# Swapping side chains in a nanobody against a Helicobacter OB domain

A cysteine, lying in a strand beside a tyrosine, marks this site on a Helicobacter transport-associated OB type 1 domain-containing protein. The binder is a nanobody. All structures and binding effects here are computed, and none has been checked by experiment.

Target sequence: MNQLKAQIISLQESENILFIKMSAQDYCFSAVGLGGDYVLWEQVDLCFKESDVMLAHPKSAGLISARNKFLSPILHIEHNGVLARVEFDVLETKVCALITYEALRELQVEQHDKFYWFVKSSDLIVQKRA

Starting nanobody: QVQLQESGGGLVQPGGSLRLSCAASGSLSIFRMMGWYRQAPGKQRELVAAIFRGGGTEYADSVKGRFTISRDNAKNTVYLQMNSLKPEDTAVYYCTAILRADNRFYWGQGTQVTVSS

Here is the predicted structure of the unmutated complex.
């Protein structure tokens, strides 16, 4: 589970659907959810599964529907022949993606390269801080 | 590549007005959001006003009704009209923009606004 500290910078609501924009580590994230008592500037935890993170080669990431698209260097890769875990440097924190080893090989993902990673707004969980 | 240049800061008396400008090095269409943050001595940087690609705006509660953000796409420029200025508005004001391609914030150098009698 990836977890980032974030601050709400925009709230838009229509018919119980909430569209939340947040700043985290000098990046903007967008989440879609149902309801909730969020306020502008609130500090929240932004959570998402490693398996919900997709990668794209820098030359292949065209127009896609995922709103949360970022370009980051790769710090570390580990794999077991079936699965691969790719660790991205997101400034002072880390974001991990869990993909198949076959995908890692086809994309020619290498340590210290920059790759796009992305996650859909509906796959983000915004948690109020206790 | 993204360059943002602020202008229009300065010293003003309480109740006065200033207009900040932020010129981008290219088309504003590449941005998801443009806006203004400010940082007072000893405080964290806070969002003041933002204008989003679709035209929606957000303001900090402390500036609502006094500040107005706007943009001129032909001039690649975003403006912050600051009216009814108070001493607590004293800060360095930073222009910022979020690039659509990578969702990263880009920042100008900052311009000082001082509200003092």
């Amino acid at each position: 589970m990836n977890q980032l500290k974030a601050q709400i910078i925009s709230l838009q609501e229509s018919e119980n659907i909430l569209f939340i924009k947040m700043s985290a580590q000098d990046y903007c994230f967008s989440a879609v959810g149902l309801g909730g008592d969020y306020v502008l500037w609130e500090q929240v935890d932004l959570c998402f599964k490693e398996s919900d993170v997709m990668l794209a080669h820098p030359k292949s990431a065209g127009l896609i529907s995922a709103r949360n698209k970022f370009l980051s260097p790769i710090l570390h890769i580990e794999h077991n022949g079936v699965l691969a875990r790719v660790e991205f440097d997101v400034l002072e924190t880390k974001v991990c993606a869990l993909i198949t080893y076959e995908a890692l090989r086809e994309l020619q993902v290498e340590q210290h390269d920059k790759f796009y990673w992305f996650v859909k707004s509906s796959d983000l969980i915004v948690q109020k801080r206790a | 590549q993204v360059q943002l240049q602020e202008s229009g800061g300065g010293l003003v008396q309480p109740g006065g007005s200033l207009r900040l400008s932020c010129a981008a090095s290219g088309s504003l269409s590449i941005f998801r959001m443009m806006g203004w943050y400010r940082q007072a001595p000893g405080k964290q940087r806070e969002l003041v006003a933002a204008i989003f690609r679709g035209g929606g705006t957000e303001y900090a509660d402390s500036v609502k009704g006094r500040f107005t953000i706007s943009r001129d796409n032909a001039k690649n420029t975003v403006y912050l009209q600051m009216n009814s200025l108070k001493p607590e508005d004293t800060a360095v004001y930073y222009c910022t923009a979020i690039l659509r391609a990578d969702n990263r914030f880009y920042w100008g150098q900052g311009t000082q606004v001082t509200v003092s009698s």

Numbering runs sequentially along each chain, without an antibody scheme. Each mutant is built on the running best and compared with it.

## F52W

The binder's Phe52, in CDR2, rests against target Ser10 and Lys21. What happens to affinity when F52W is introduced?

Predicted affinity rises, and this mutant becomes the running best. Tryptophan keeps both contacts and adds target Ile9 and Cys28, probably because its larger ring covers more nonpolar surface.

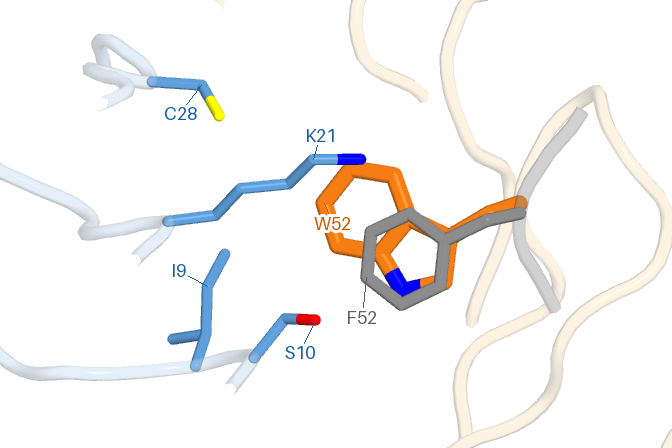
F52W beside target Ile9, Ser10, Lys21 and Cys28, with the old side chain gray, the new one orange and the target blue. Here and below, any dashes link polar atoms that lie close in one sampled model; some don't hold up in repeat predictions, and the text doesn't count them.

## R32K + R100N + F105W

The binder's CDR1 Arg32 lies near the like-charged target Arg67. In CDR3, Arg100 has no steady partner, while Phe105 contacts target Ser23, Asp26, Tyr27 and Cys28 and forms a backbone hydrogen bond with Asp26. Would R32K + R100N + F105W make binding worse or better?

Much worse, by prediction. Trp105 reaches target Ile9, but both it and the binder's Trp52 lose Cys28. Lys32 grazes the target and Asn100 stays unengaged. The bulkier ring may disturb packing, though no swap is isolated.

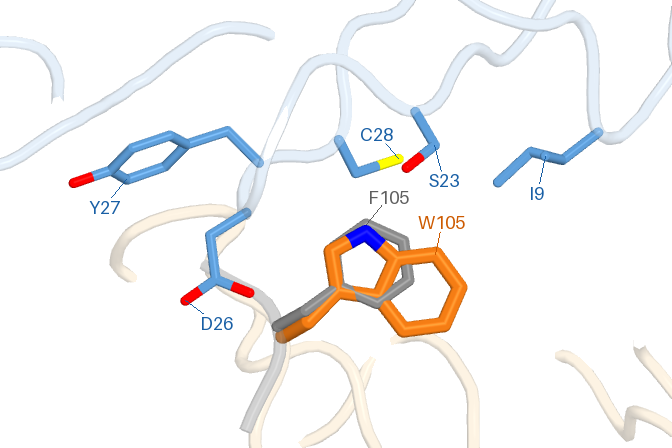
F105W with target Ile9, Ser23, Asp26, Tyr27 and Cys28.

## R104T

The binder's CDR3 Arg104 leans on target Tyr27. Does R104T push affinity up or down?

Sharply down, in the model. Threonine still touches Tyr27, so the contacts leave the loss unexplained. Arginine's length or charge may matter.

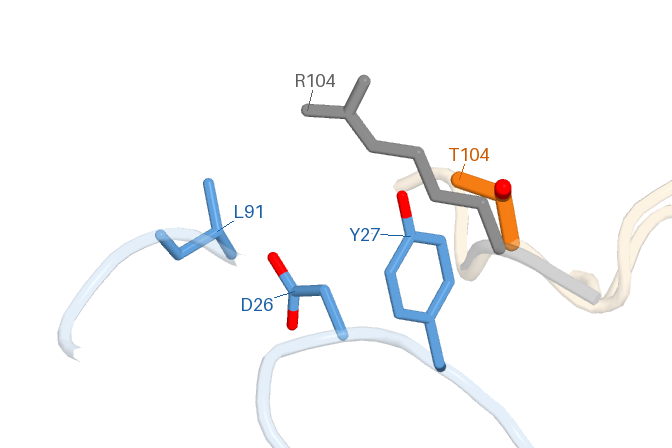
R104T with target Asp26, Tyr27 and Leu91.

## F105M

The binder's Phe105 spans target Ser23 and Asp26 through Cys28. Is binding gained or reduced with F105M?

Predicted binding is reduced. Methionine keeps the backbone bond but loses target Ser23 and Cys28. The binder's Asp102 and Arg104 newly pack against target Phe70 and Leu91, respectively, without making up the difference. A flexible chain probably fits this patch less well than a phenyl ring.

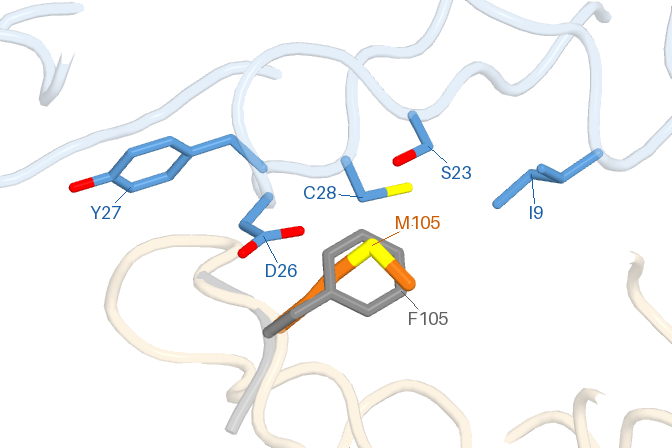
F105M with target Ile9, Ser23, Asp26, Tyr27 and Cys28.

## R32K + N103R

The binder's Arg32 sits near target Arg67. Its CDR3 Asn103 pairs backbones with target Cys28, hydrogen-bonds to the Arg67 and Lys69 backbones, and touches Phe70. How does affinity respond to R32K + N103R?

Computed affinity falls steeply. The nanobody adopts a different pose, with Lys32 bonding to target Ser23 and Arg103 meeting Lys5 and Gln7. Losing asparagine's hydrogen bonds is a plausible cause, although two residues change.

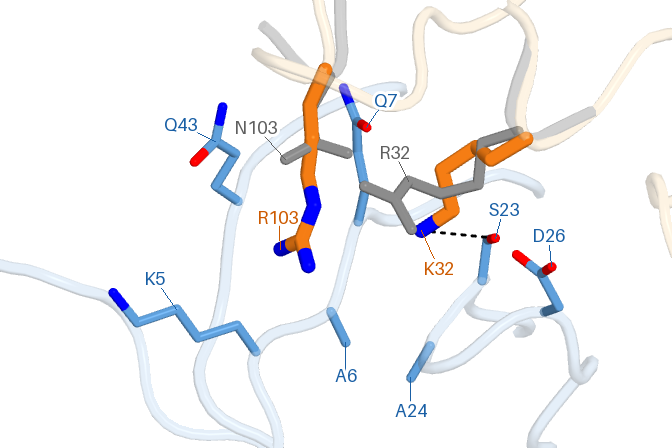
N103R + R32K, with the old binder laid onto the new pose, near target Lys5, Gln7 and Ser23.

## A101Y + F105N

The binder's CDR3 Ala101 brushes target Lys69 and Tyr116, and Phe105 covers the patch around Tyr27. Would A101Y + F105N leave a worse binder or a better one?

A far worse one is predicted, with no reliable placement on the target. Crowding by tyrosine, loss of the phenyl ring, or both could be responsible.

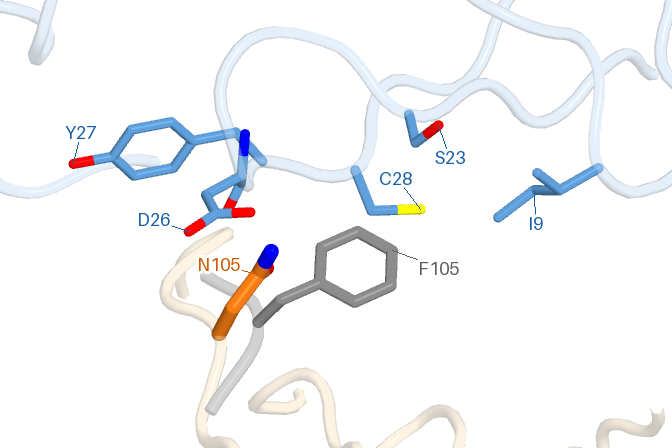
F105N, laid onto the earlier pose, with target Ser23, Asp26, Tyr27 and Cys28.

## D102E

The binder's CDR3 Asp102 only skims target Tyr27, Lys69, Phe70 and Leu71. Which way does D102E move affinity?

Far down, according to the prediction. Glutamate keeps the charge and packs against target Phe70, so contacts offer no explanation. The shorter aspartate may support the loop's shape.

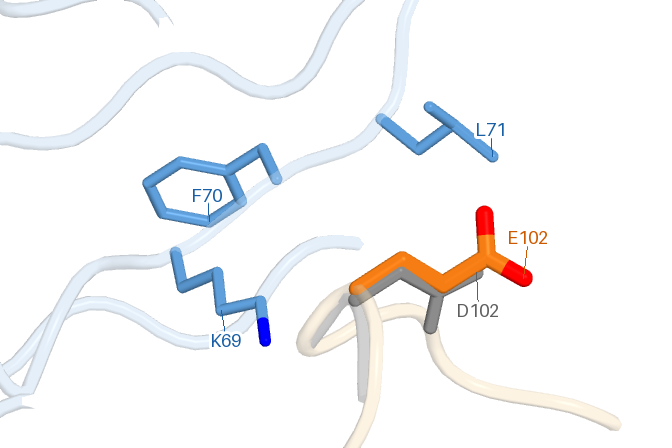
D102E with target Lys69, Phe70 and Leu71.

## I98V + R104P

In the binder's CDR3, Ile98 touches target Cys28 and Arg104 touches Tyr27. Does binding gain or lose from I98V + R104P?

It is expected to lose heavily. Both contacts survive, but the binder's Trp52 slips off Cys28. Proline may distort the backbone between two hydrogen-bonding neighbors, though its effect is not separated from valine's.

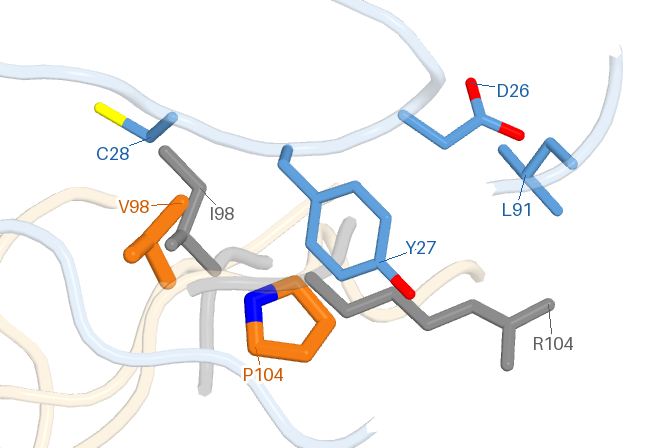
R104P + I98V with target Asp26, Tyr27, Cys28 and Leu91.

## N103Y

The binder's Asn103 bonds to the target backbone at Cys28, Arg67 and Lys69. What does N103Y do to affinity?

Predicted affinity plunges, and no dependable pose emerges. A bulky ring probably cannot replace a compact amide that hydrogen-bonds to the target's main chain.

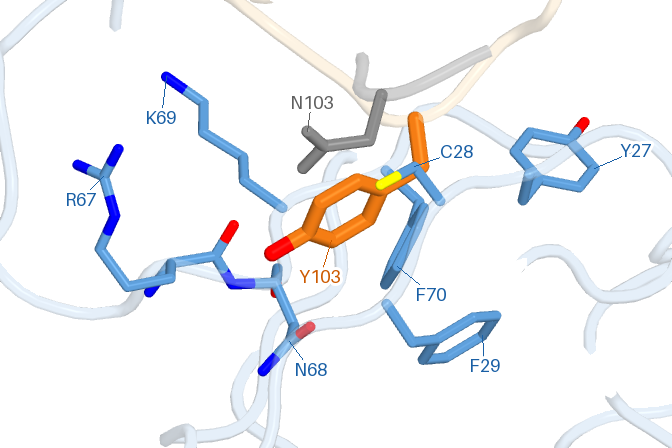
N103Y, laid onto the earlier pose, with target Cys28, Arg67, Lys69 and Phe70.

## E58D + R100H + A101V

The binder's CDR2 Glu58 hydrogen-bonds to target Ser10, Arg100 lacks a steady contact, and Ala101 grazes Lys69 and Tyr116. Would E58D + R100H + A101V worsen or improve binding?

The model has it worsening. Asp58 keeps the bond and packs against Ser10, the other two positions engage no more than before, and the binder's Arg32 gains a bond to the target's Arg67 backbone. Nothing here accounts for the decline.

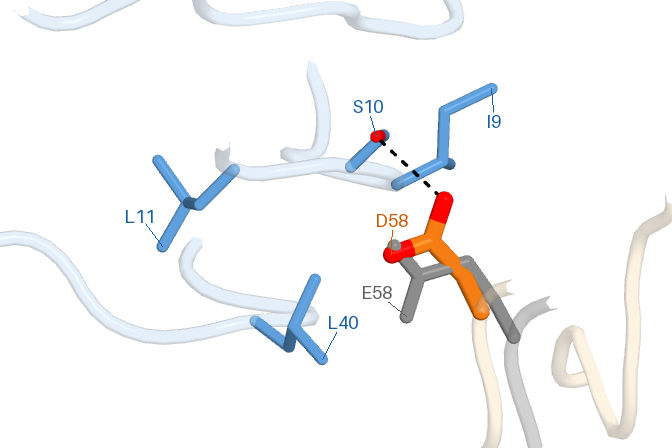
E58D with target Ile9, Ser10, Leu11 and Leu40.

## I98L + F105W

The binder's Ile98 and Phe105 share target Cys28, with Phe105 also covering Ser23, Asp26 and Tyr27. Does I98L + F105W send affinity up or down?

Steeply down, as computed. Leu98 holds Cys28, Trp105 trades Ser23 for Ile9, and the binder's Arg104 gains a salt bridge to target Asp26. However, the binder's Trp52 loses Ile9, Ser10 and Cys28. Both F105W mutants disturb Trp52, suggesting that the rings compete, though neither tests that swap alone.

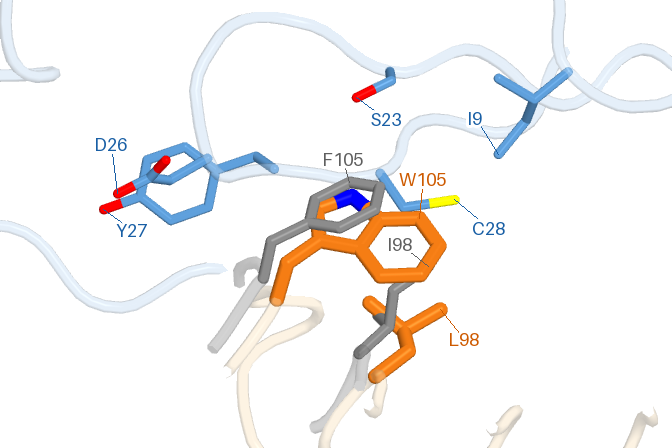
F105W + I98L with target Ile9, Ser23, Asp26, Tyr27 and Cys28.

## D102F

The binder's Asp102 lightly touches target Tyr27, Lys69, Phe70 and Leu71. Is binding gained or reduced with D102F?

Predicted binding is greatly reduced, and the pose becomes uncertain. Despite the nonpolar neighbors, this position may need a short side chain, as glutamate also suggests.

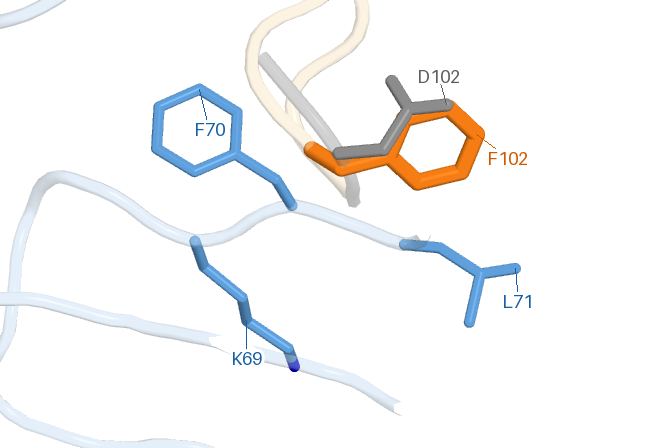
D102F with target Lys69, Phe70 and Leu71.

## R32K + N103G + F105L

The binder's Arg32 is close to target Arg67, while Asn103 and Phe105 pair backbones with Cys28 and Asp26. What becomes of affinity with R32K + N103G + F105L?

It drops sharply in the prediction, with no convincing pose. Removing both the amide and the ring likely loosens CDR3, but the blame cannot be divided among the swaps.

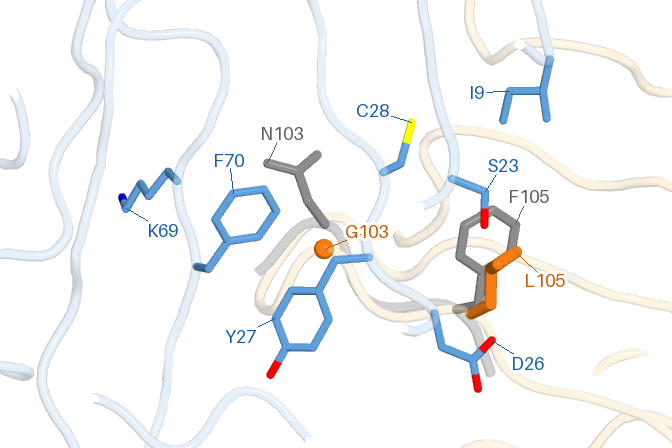
N103G + F105L with target Asp26, Tyr27, Cys28, Lys69 and Phe70.

## G54D + E58T

In the binder's CDR2, Gly54 has no lasting contact and Glu58 bonds to target Ser10. Would G54D + E58T make binding worse or better?

Better, by prediction, and both swaps join the running best. Asp54 forms a salt bridge with target Lys21. Thr58 bonds to the target's Ile9 backbone and nestles against Leu40 and Trp41, a setting that plausibly suits its hydroxyl and methyl groups. Either swap could drive the gain.

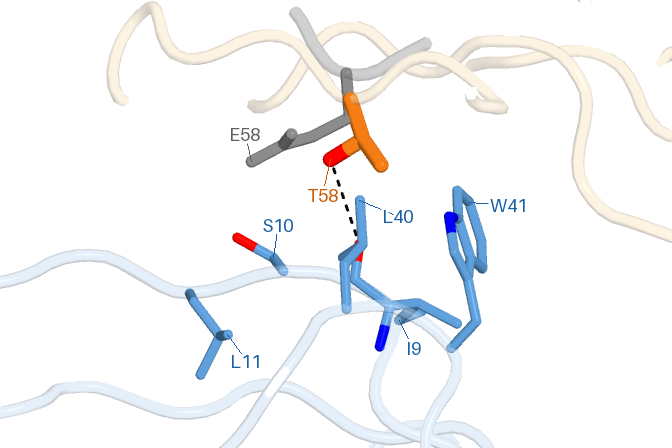
E58T with target Ile9, Ser10, Leu40 and Trp41.

## W52T + T58A + R104N

The binder's Trp52 covers target Ile9, Ser10, Lys21 and Cys28, Thr58 engages Ile9, Leu40 and Trp41, and Arg104 meets Tyr27. Does W52T + T58A + R104N raise or lower affinity?

It lowers modeled affinity greatly, leaving no trustworthy pose. Shrinking three contacting side chains together probably removes too much interface.

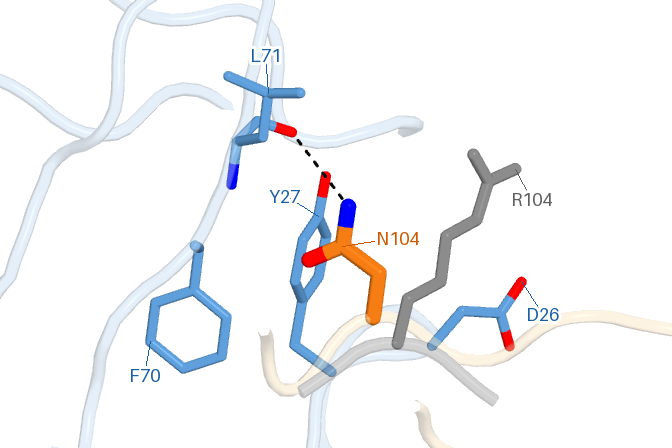
R104N with target Asp26, Tyr27, Phe70 and Leu71.

## R53E + I98V + A101I

The binder's CDR2 Arg53 has no steady partner, Ile98 touches target Cys28, and Ala101 skims Lys69 and Tyr116. Is binding gained or reduced with R53E + I98V + A101I?

A gain is predicted, and all three swaps enter the running best. Glu53 forms a salt bridge with target Arg67, while Val98 and Ile101 keep their predecessors' contacts. The charge reversal is the likeliest contributor, but it is not tested alone.

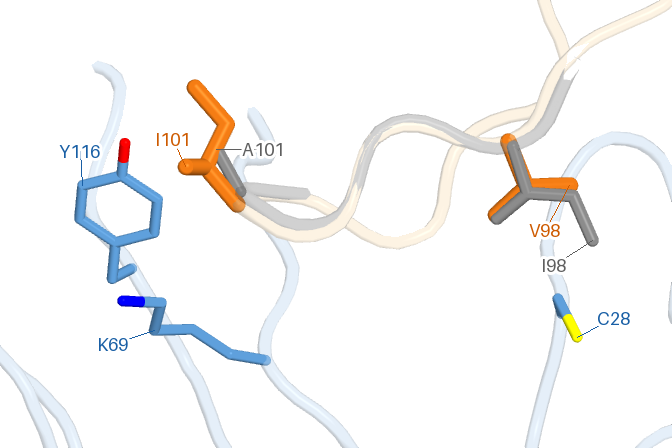
A101I + I98V with target Cys28, Lys69 and Tyr116.

## What this target wants

The best design overall carries F52W + R53E + G54D + E58T + I98V + A101I. Its interface is modeled with confidence, and its predicted binding is far better than the starting nanobody's.

Final nanobody: QVQLQESGGGLVQPGGSLRLSCAASGSLSIFRMMGWYRQAPGKQRELVAAIWEDGGTTYADSVKGRFTISRDNAKNTVYLQMNSLKPEDTAVYYCTAVLRIDNRFYWGQGTQVTVSS

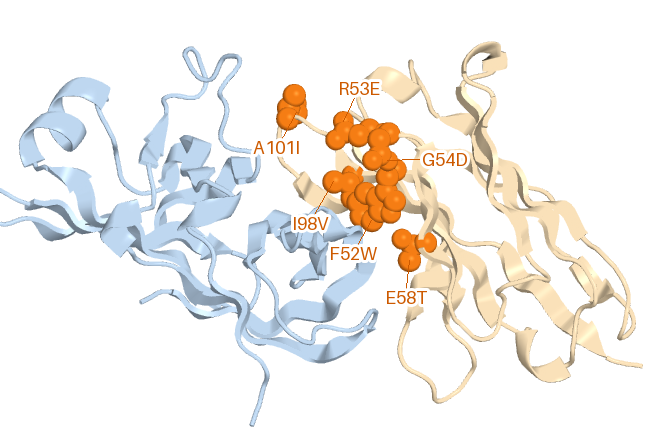
The final complex, with the target pale blue, the binder pale orange and side chains changed from the start as orange spheres.

In the binder's CDR3, the predictions favor keeping Asp102, Asn103, Arg104 and Phe105. The amide at 103 bonds to the target's Arg67 and Lys69 backbones, the phenyl ring at 105 covers the patch around Tyr27, and both positions pair backbones with the target. Asp102 and Arg104 matter more than their few contacts suggest. Valine at 98 suffices to touch target Cys28.

In CDR2, they favor tryptophan at 52 reaching target Ile9 and Cys28, and a small hydroxyl-bearing residue at 58 beside Leu40 and Trp41. The binder's framework adds Leu47 against target Ile9 and Trp41, and Trp107 bonding to Asp26. Acidic residues at 53 and 54 appear to suit target Arg67 and Lys21, though each arrives with other swaps and only Glu53's salt bridge persists in the final model.

The predictions argue against lengthening the binder's residue 102, adding bulk at 103, shortening 104, or replacing the phenyl ring at 105, especially when a new contact comes at Trp52's expense.